# Mutating a nanobody against a T9SS sorting domain

The nanobody covers a patch of β-strands and adjoining loops on a T9SS type A sorting domain-containing protein from Chitinophagaceae. All structures and binding effects here come from computation, not experiment.

Target: MKKLYITLILILTLTCGSFAQRVYSSNNAIEVMVKIIRFYPNPATSVINFEFEAVDKSYTFQIYNFLGKKMADEPIANNKLSYNLENYYRGLYIFQVRDKGGNIVESGKFQVVK

Starting nanobody: EVQLLESGGGLVQAGDSLRLSCAASGRTSGTVTTGWFRQAPGKEREFVAAISWDGGSIYYADSVKGRFTISRDNAKNTVYLQMNSLKPEDTAIYYCAAIDLLPKLSDDAISNYAYWGQGTQVTVSS

Modelled complex:
């Protein structure tokens, strides 16, 4: 199964990214393209920051609210992306990193509290 | 993969209450949000209510605020829709749907519900 590999990759990136990302999962360079080192604060009130291991403008970063509405979508052009949360309601948010082909390489969740 | 099964639909009178259940099975660990949608005959499917699986986020459509309550029981992997003060306008097939951390999220919020139940009919007579 190819579907099993996709599921395992998603679980590794979602649960504890630091453990799976520190050990090569493949001898290809694809595994280390663009990864989130940390995001903070979580929970967040007024701002959230995402720090990336590498910059690659062909990769994109998205934030969705818990209802599935896209809140942000931009290339990863800096080691750090910051978002003002003034127009974000309190609640759960989903983020995703996509590679050049549009494939999800990392995803996660953060909370907005007010 | 997540399977969703609605139950609790039926025929009731205006003013009555009804409780719908959405039982989830399969791989539920990646599910972020479960929502209820409804579709009346000849109309587009519309959002009703949603709850995050962590329970911290709840949202209602304006047409149901104050009458409907969404809740969850994580031990049973089940989301409930308590529908009070039912009106003939609430007549529809009610679907539960789920957002997961799967790869394909789009600009259209309803398209991000990757899993859908088969629906349960609610009919409210006047």
């Amino acid at each position: 199964m190819k579907k099993l590999y996709i599921t395992l990759i998603l679980i590794l990136t979602l649960t504890c990214g630091s453990f799976a990302q520190r050990v090569y999962s493949s001898n290809n360079a694809i595994e280390v393209m663009v990864k989130i080192i940390r995001f903070y604060p979580n929970p967040a009130t007024s701002v959230i920051n995402f720090e990336f291991e590498a910059v690659d403008k062909s990769y994109t970063f998205q934030i969705y609210n818990f209802l599935g509405k896209k809140m942000a979508d931009e290339p990863i052009a800096n080691n750090k992306l910051s978002y003002n949360l003034e127009n974000y309601y309190r609640g759960l948010y989903i983020f995703q990193v996509r590679d050049k082909g549009g494939n999800i390489v990392e995803s996660g969740k953060f909370q907005v509290v007010k | 993969e997540v399977q969703l099964l609605e139950s609790g639909g039926g025929l009731v009178q205006a003013g009555d209450s009804l409780r719908l259940s959405c039982a989830a099975s399969g791989r539920t660990s990646g599910t972020v949000t479960t929502g209820w949608f409804r579709q009346a005959p000849g109309k587009e499917r519309e959002f009703v209510a949603a709850i995050s699986w962590d329970g911290g986020s709840i949202y209602y459509a304006d047409s149901v605020k104050g009458r409907f309550t969404i809740s969850r029981d994580n031990a049973k992997n089940t989301v409930y829709l308590q529908m009070n003060s039912l009106k003939p306008e609430d007549t529809a097939i009610y679907y539960c749907a789920a957002i997961d951390l799967l790869p394909k999220l789009s600009d259209d919020a309803i398209s991000n519900y990757a899993y859908w139940g088969q629906g349960t009919q609610v009919t409210v007579s006047s």

Numbering runs sequentially along each chain, not by an antibody scheme. The target offers a hydrophobic loop at Phe66 and Leu67, beside strands bearing Tyr64, Leu92, Ile94, Gln96 and Arg98. Each variant is made from, and compared with, the working design, meaning the best so far.

## Ala50→Leu, Tyr59→Asn, Pro103→Val

What do two CDR2 mutations and one in CDR3 do?

Prediction: The variant comes out behind, with no reliable pose. Tyr59 originally rests against target Phe66 and Leu67, which Ala50 grazes, while Pro103's backbone hydrogen-bonds to target Arg98. Losing the aromatic cover may contribute.

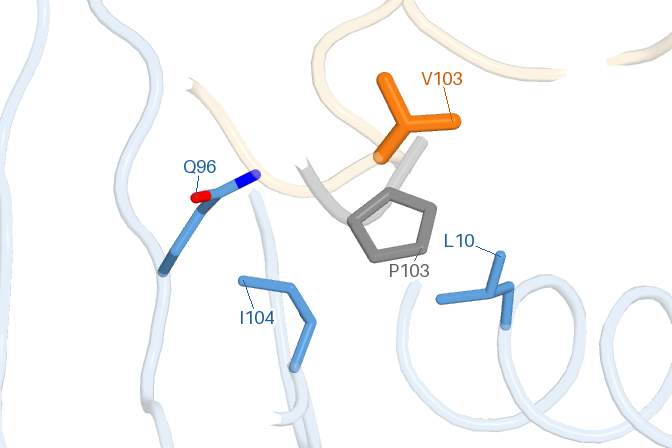
Pro103→Val overlaid on the earlier pose, old side chain gray and new orange, with target Gln96 and Ile104 in blue. Throughout, dashed lines are the polar contacts of just the one model drawn; the text counts only contacts that most of the models share.

## Ile58→His, Pro103→Val, Tyr113→Arg

How does the same valine fare with more polar partners in CDR2 and CDR3?

Prediction: Binding is expected to weaken. Ile58 and Tyr113 only brush target Phe66 and Leu67, respectively, and the variant cannot be placed confidently. Valine is again not tested alone.

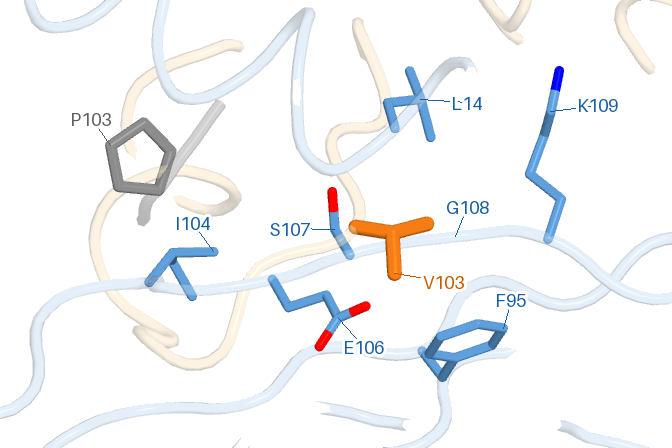
Pro103→Val overlaid on the earlier pose, near target Ile104 and Ser107.

## Thr33→Ile, Ser52→Thr, Ser106→Arg

What if one small residue grows in each CDR?

Prediction: This combination falls behind. Beforehand, Thr33 hydrogen-bonds to the backbone of target Phe66, Ser52 meets target Leu92, and Ser106 skims target Tyr64 and Gly68. The new pose is uncertain, but isoleucine lacks threonine's bonding hydroxyl.

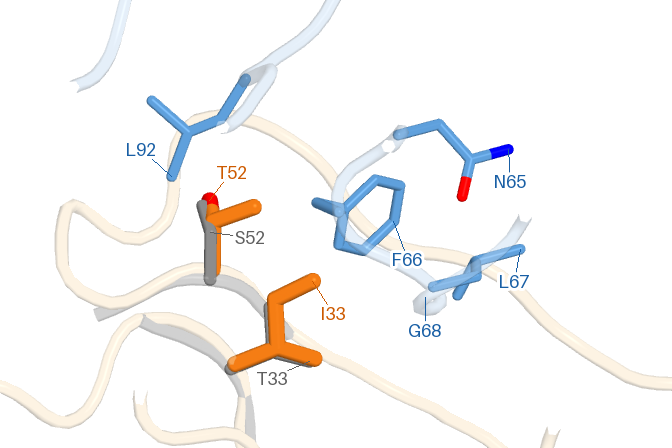
Thr33→Ile and Ser52→Thr overlaid on the earlier pose, near target Phe66 and Leu92.

## Ile58→Thr, Lys104→Gln

How do neutral polar replacements in CDR2 and CDR3 compare?

Prediction: They weaken modelled binding and leave the pose unresolved. Ile58 only grazes target Phe66, as Lys104 does target Arg98, so the contacts do not explain the loss.

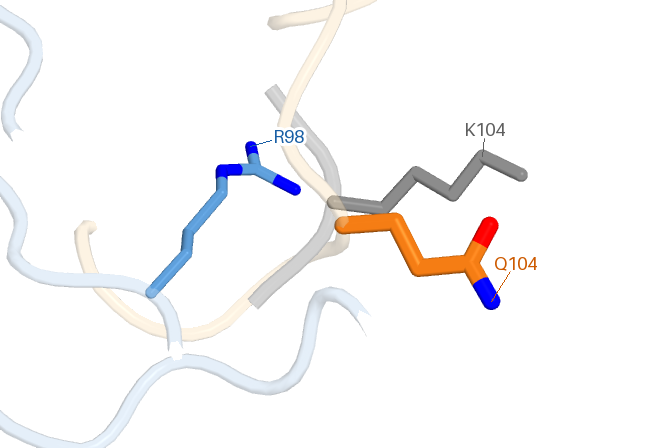
Lys104→Gln overlaid on the earlier pose, beside target Arg98.

## Pro103→Trp, Tyr113→Val

What if CDR3 gains one aromatic residue and loses another?

Prediction: The variant trails the working design. Pro103's backbone bond to target Arg98 and Tyr113's light touch on target Leu67 could both be disturbed, but no dependable pose shows this.

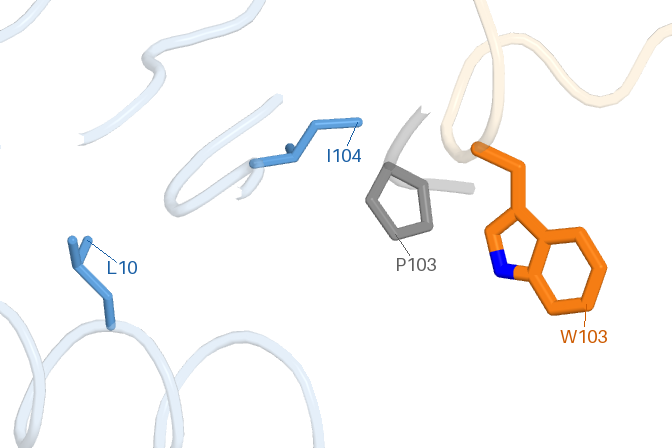
Pro103→Trp with target Leu10 and Ile104.

## Lys104→Gly, Ala109→Pro

What follows from putting glycine and proline into CDR3?

Prediction: The pair comes out far ahead and is carried forward. Where Lys104 brushes only target Arg98, Gly104 also lightly touches target Gln96 and Ile104. Pro109 gives up alanine's packing against target Gly68, while binder Leu105 gains a backbone hydrogen bond to target Gln96. The loop may sit better against the strands, though neither mutation can be credited alone.

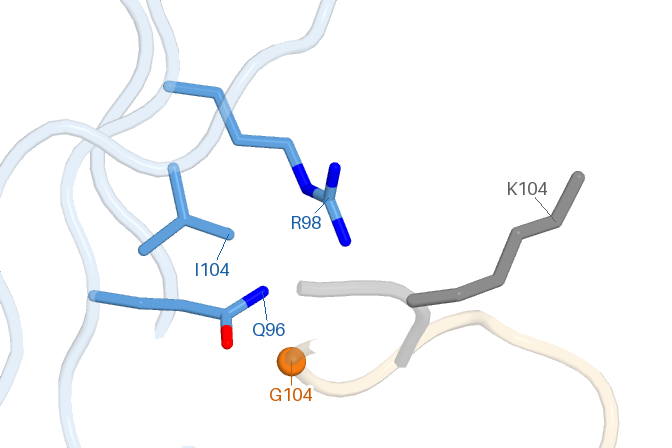
Lys104→Gly with target Gln96, Arg98 and Ile104.

## Ala50→Trp, Leu101→Thr

What about a larger residue in CDR2 and a smaller one in CDR3?

Prediction: Computed binding weakens greatly, and the pose is uncertain. Tryptophan may crowd target Phe66 and Leu67, which Ala50 just reaches, while threonine would offer target Ile94 less hydrophobic surface than Leu101 does.

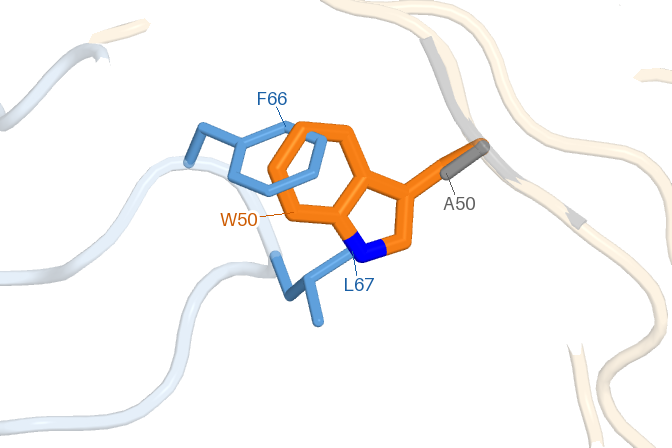
Ala50→Trp overlaid on the earlier pose, beside target Phe66 and Leu67.

## Tyr59→Gly, Ile99→Arg

How do glycine in CDR2 and arginine in CDR3 fare?

Prediction: They land far behind, without a trustworthy pose. Tyr59 and Ile99 both press against target Leu67. Removing one side chain and charging the other probably spoils that nonpolar enclosure.

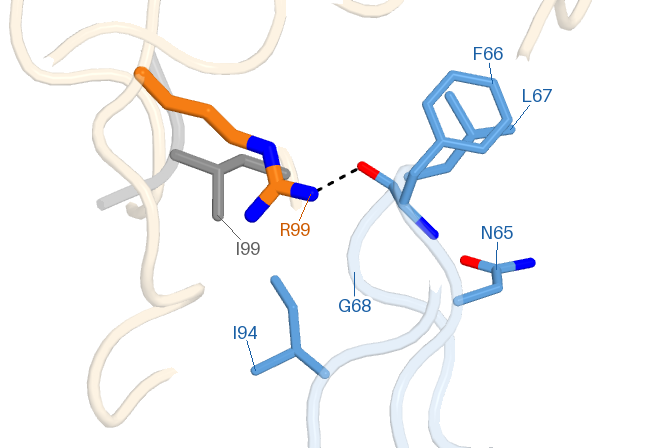
Ile99→Arg with target Phe66, Leu67 and Ile94.

## Ser57→Gln, Gly104→Asp, Asp107→Ser

What if CDR3's negative charge moves while a CDR2 side chain lengthens?

Prediction: Binding is expected to weaken sharply. In the working design, Ser57 hydrogen-bonds to target Leu92's backbone, Gly104 lies near target Arg98, and Asp107 forms a salt bridge with target Lys70. Serine cannot keep that bridge, and any replacement contacts are unresolved.

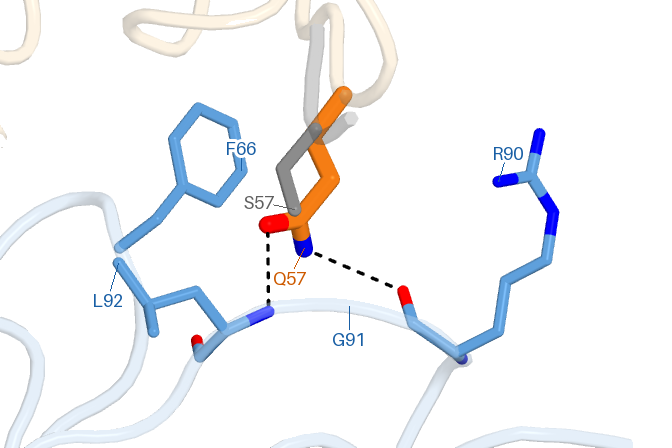
Ser57→Gln with target Phe66 and Leu92.

## Ile58→Thr, Ala114→Pro

How does threonine in CDR2 combine with proline late in CDR3?

Prediction: The variant drops far behind and cannot be positioned reliably. Ile58 hardly meets target Phe66 and Ala114 has no lasting contact, so the cause may be indirect, perhaps altered loop shape.

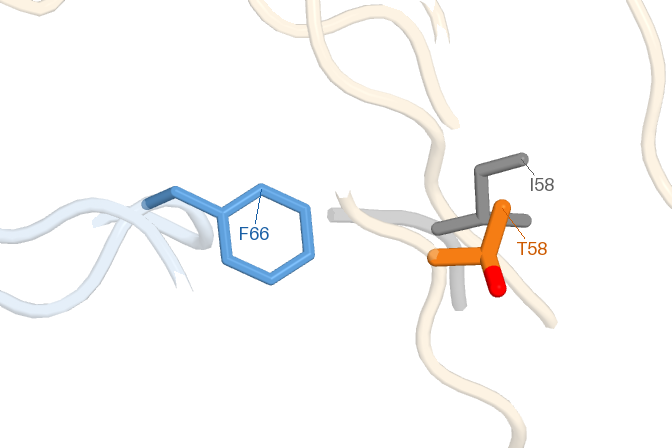
Ile58→Thr beside target Phe66.

## Thr33→Val, Ile58→Pro

What do valine in CDR1 and proline in CDR2 change?

Prediction: Modelled binding is much weaker, with no settled pose. Valine mimics Thr33's shape but cannot make its hydrogen bond to target Phe66. Proline may also distort the backbone beside binder Ser57 and Tyr59.

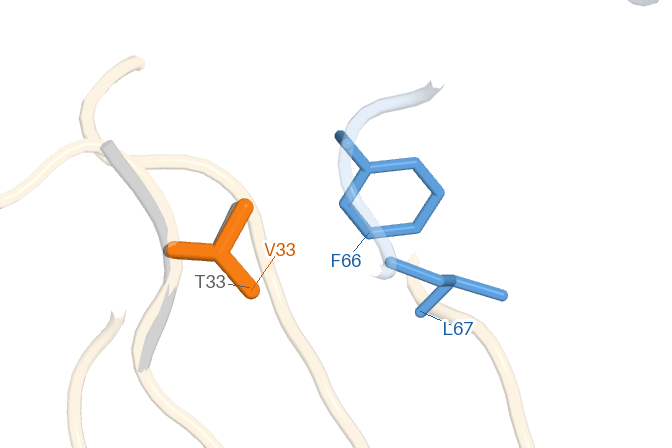
Thr33→Val overlaid on the earlier pose, near target Phe66 and Leu67.

## Ile99→Tyr, Leu105→Val

What happens when two hydrophobic CDR3 residues change size?

Prediction: The pair comes out far behind, its placement uncertain. Ile99 normally contacts target Leu67. Leu105 lies against target Tyr64 and Ile94, its backbone bonding to target Tyr64, Gln96 and Arg98. Shorter, β-branched valine might upset that network.

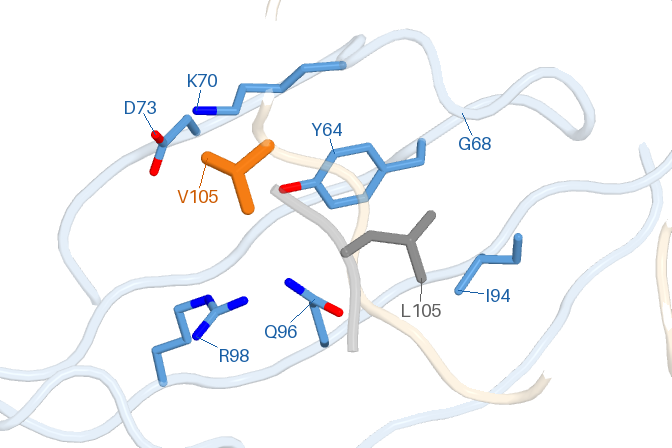
Leu105→Val overlaid on the earlier pose, among target Tyr64, Ile94, Gln96 and Arg98.

## Ile99→Tyr, Ser106→Met

How does that tyrosine behave with methionine elsewhere in CDR3?

Prediction: Computed binding again weakens greatly, leaving no clear pose. Ser106 only skims target Tyr64, Gly68 and Arg98. The repeated loss suggests that tyrosine fits poorly beside target Leu67, although neither variant isolates it.

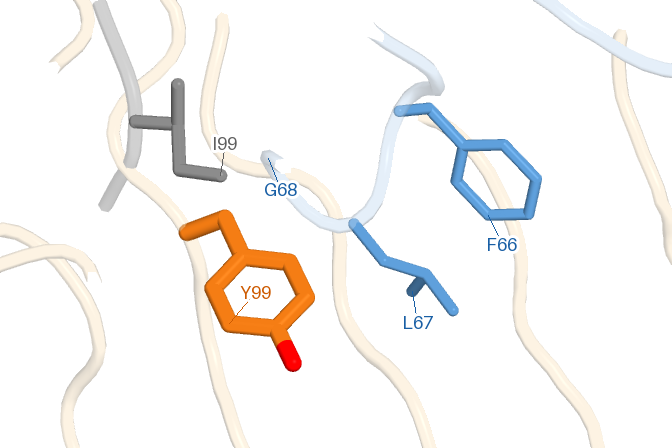
Ile99→Tyr with target Phe66, Leu67 and Gly68.

## Thr33→Phe, Ser57→Ile

What if hydroxyl-bearing residues in CDR1 and CDR2 become hydrophobic?

Prediction: The variant falls far behind, with its contacts undetermined. Thr33 and Ser57 both touch target Phe66 and hydrogen-bond to target backbone. Their replacements add bulk and cannot make those bonds, a plausible cost even beside an aromatic ring.

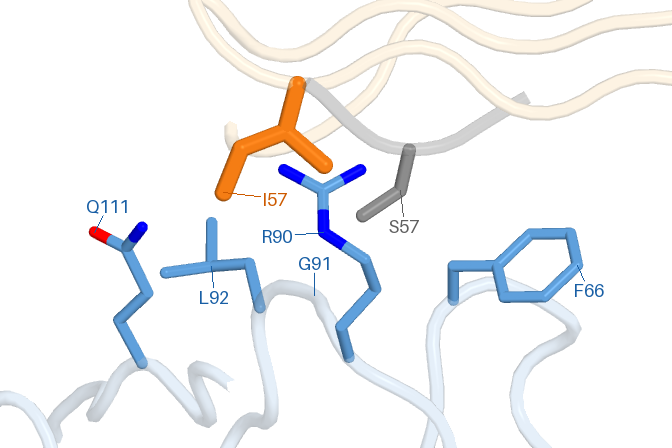
Ser57→Ile with target Phe66, Leu92 and Gln111.

## Ser57→Gln, Asp107→Ser

How do these CDR2 and CDR3 mutations fare with Gly104 retained?

Prediction: They are expected to weaken binding greatly, so a large loss does not require Gly104→Asp. The links to target Leu92 and Lys70 are both at risk, and the pose remains doubtful.

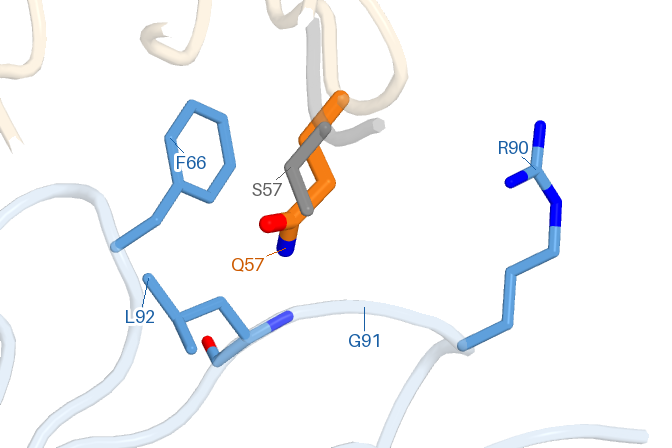
Ser57→Gln with target Phe66, Gly91 and Leu92.

## Ser106→Trp, Asp107→Tyr

What do adjacent aromatic residues do in CDR3?

Prediction: They come out far behind and yield no convincing pose. Tyrosine removes the charge that pairs with target Lys70, and tryptophan may be too large where serine brushes target Tyr64.

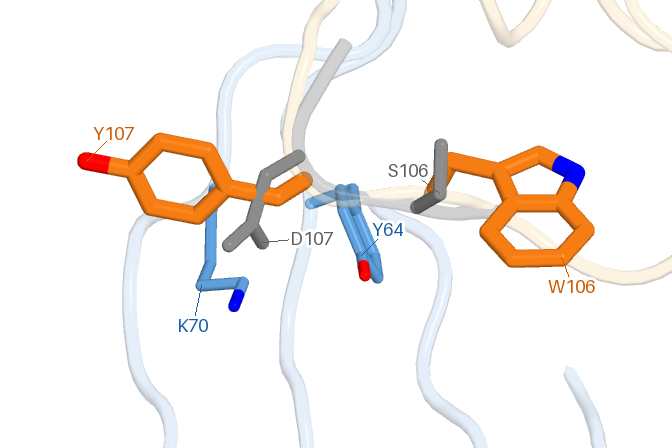
Ser106→Trp and Asp107→Tyr overlaid on the earlier pose, near target Tyr64 and Lys70.

## Ser57→Ala, Tyr59→Phe

What is the effect of removing two hydroxyls from CDR2?

Prediction: Modelled binding weakens greatly. Ala57 still meets target Phe66 and Phe59 still meets target Leu67, but the hydrogen bond to target Leu92 disappears. New contacts, from binder Ser52 to target Phe66 and from binder Gly56's backbone to target Arg90, do not compensate. The serine hydroxyl probably matters, though tyrosine's may too.

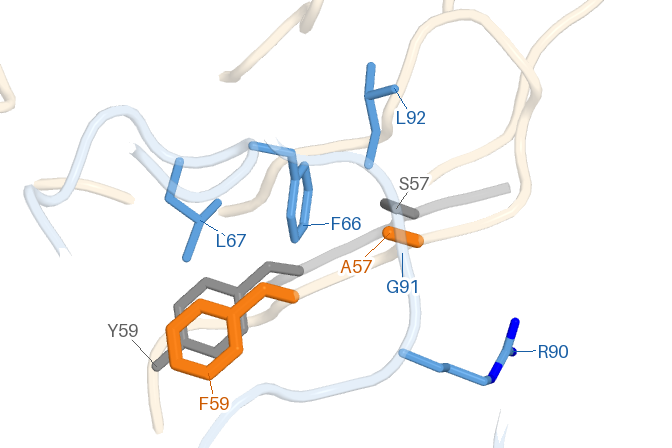
Ser57→Ala and Tyr59→Phe with target Phe66, Leu67 and Leu92.

## Leu102→Ser, Pro103→Phe, Gly104→Pro

What happens when three consecutive CDR3 residues change?

Prediction: Binding is predicted to strengthen greatly, and the variant becomes the working design. Leu102 and Pro103 have no persistent contacts in its parent. Now Ser102 grazes target Ile104, Phe103's backbone hydrogen-bonds to target Gln96, and Pro104 nestles against target Arg98 and Ile104, which glycine only brushes.

Binder Leu101 adds backbone bonds to target Gln96 and Ser107, and binder Val32 trades target Leu92 for Lys109. Moving the proline may shape the loop to fit the strands, but the three mutations cannot be separated.

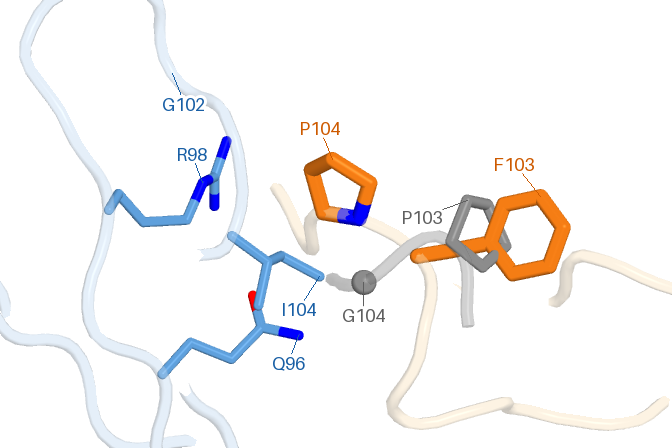
Gly104→Pro and Pro103→Phe with target Gln96, Arg98 and Ile104.

## What this target wants

The best design overall carries Leu102→Ser, Pro103→Phe, Lys104→Pro and Ala109→Pro, and comes out far ahead of the start in the prediction.

Final nanobody: EVQLLESGGGLVQAGDSLRLSCAASGRTSGTVTTGWFRQAPGKEREFVAAISWDGGSIYYADSVKGRFTISRDNAKNTVYLQMNSLKPEDTAIYYCAAIDLSFPLSDDPISNYAYWGQGTQVTVSS

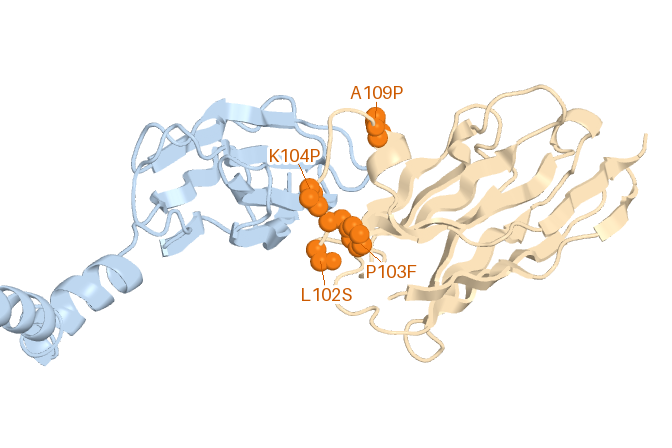
The final complex, target pale blue and binder pale orange, with side chains that differ from the start as orange spheres.

The predictions favor a CDR3 whose backbone, at binder positions 101, 103 and 105, hydrogen-bonds to the strands around target Gln96. Leucines at 101 and 105 cover target Ile94, and a compact, uncharged residue at binder 104 accompanies both gains.

They also favor keeping binder Phe47, Tyr59 and Ile99 as hydrophobic cover for target Leu67, and the small hydroxyl residues Thr33 and Ser57 as partners for target backbone. Binder Asp107 supplies the negative charge opposite target Lys70.

Variants that remove those hydroxyls or that charge, or add bulk around target Phe66 and Leu67, are disfavored. Because every variant combines mutations, these preferences for individual positions remain inferences.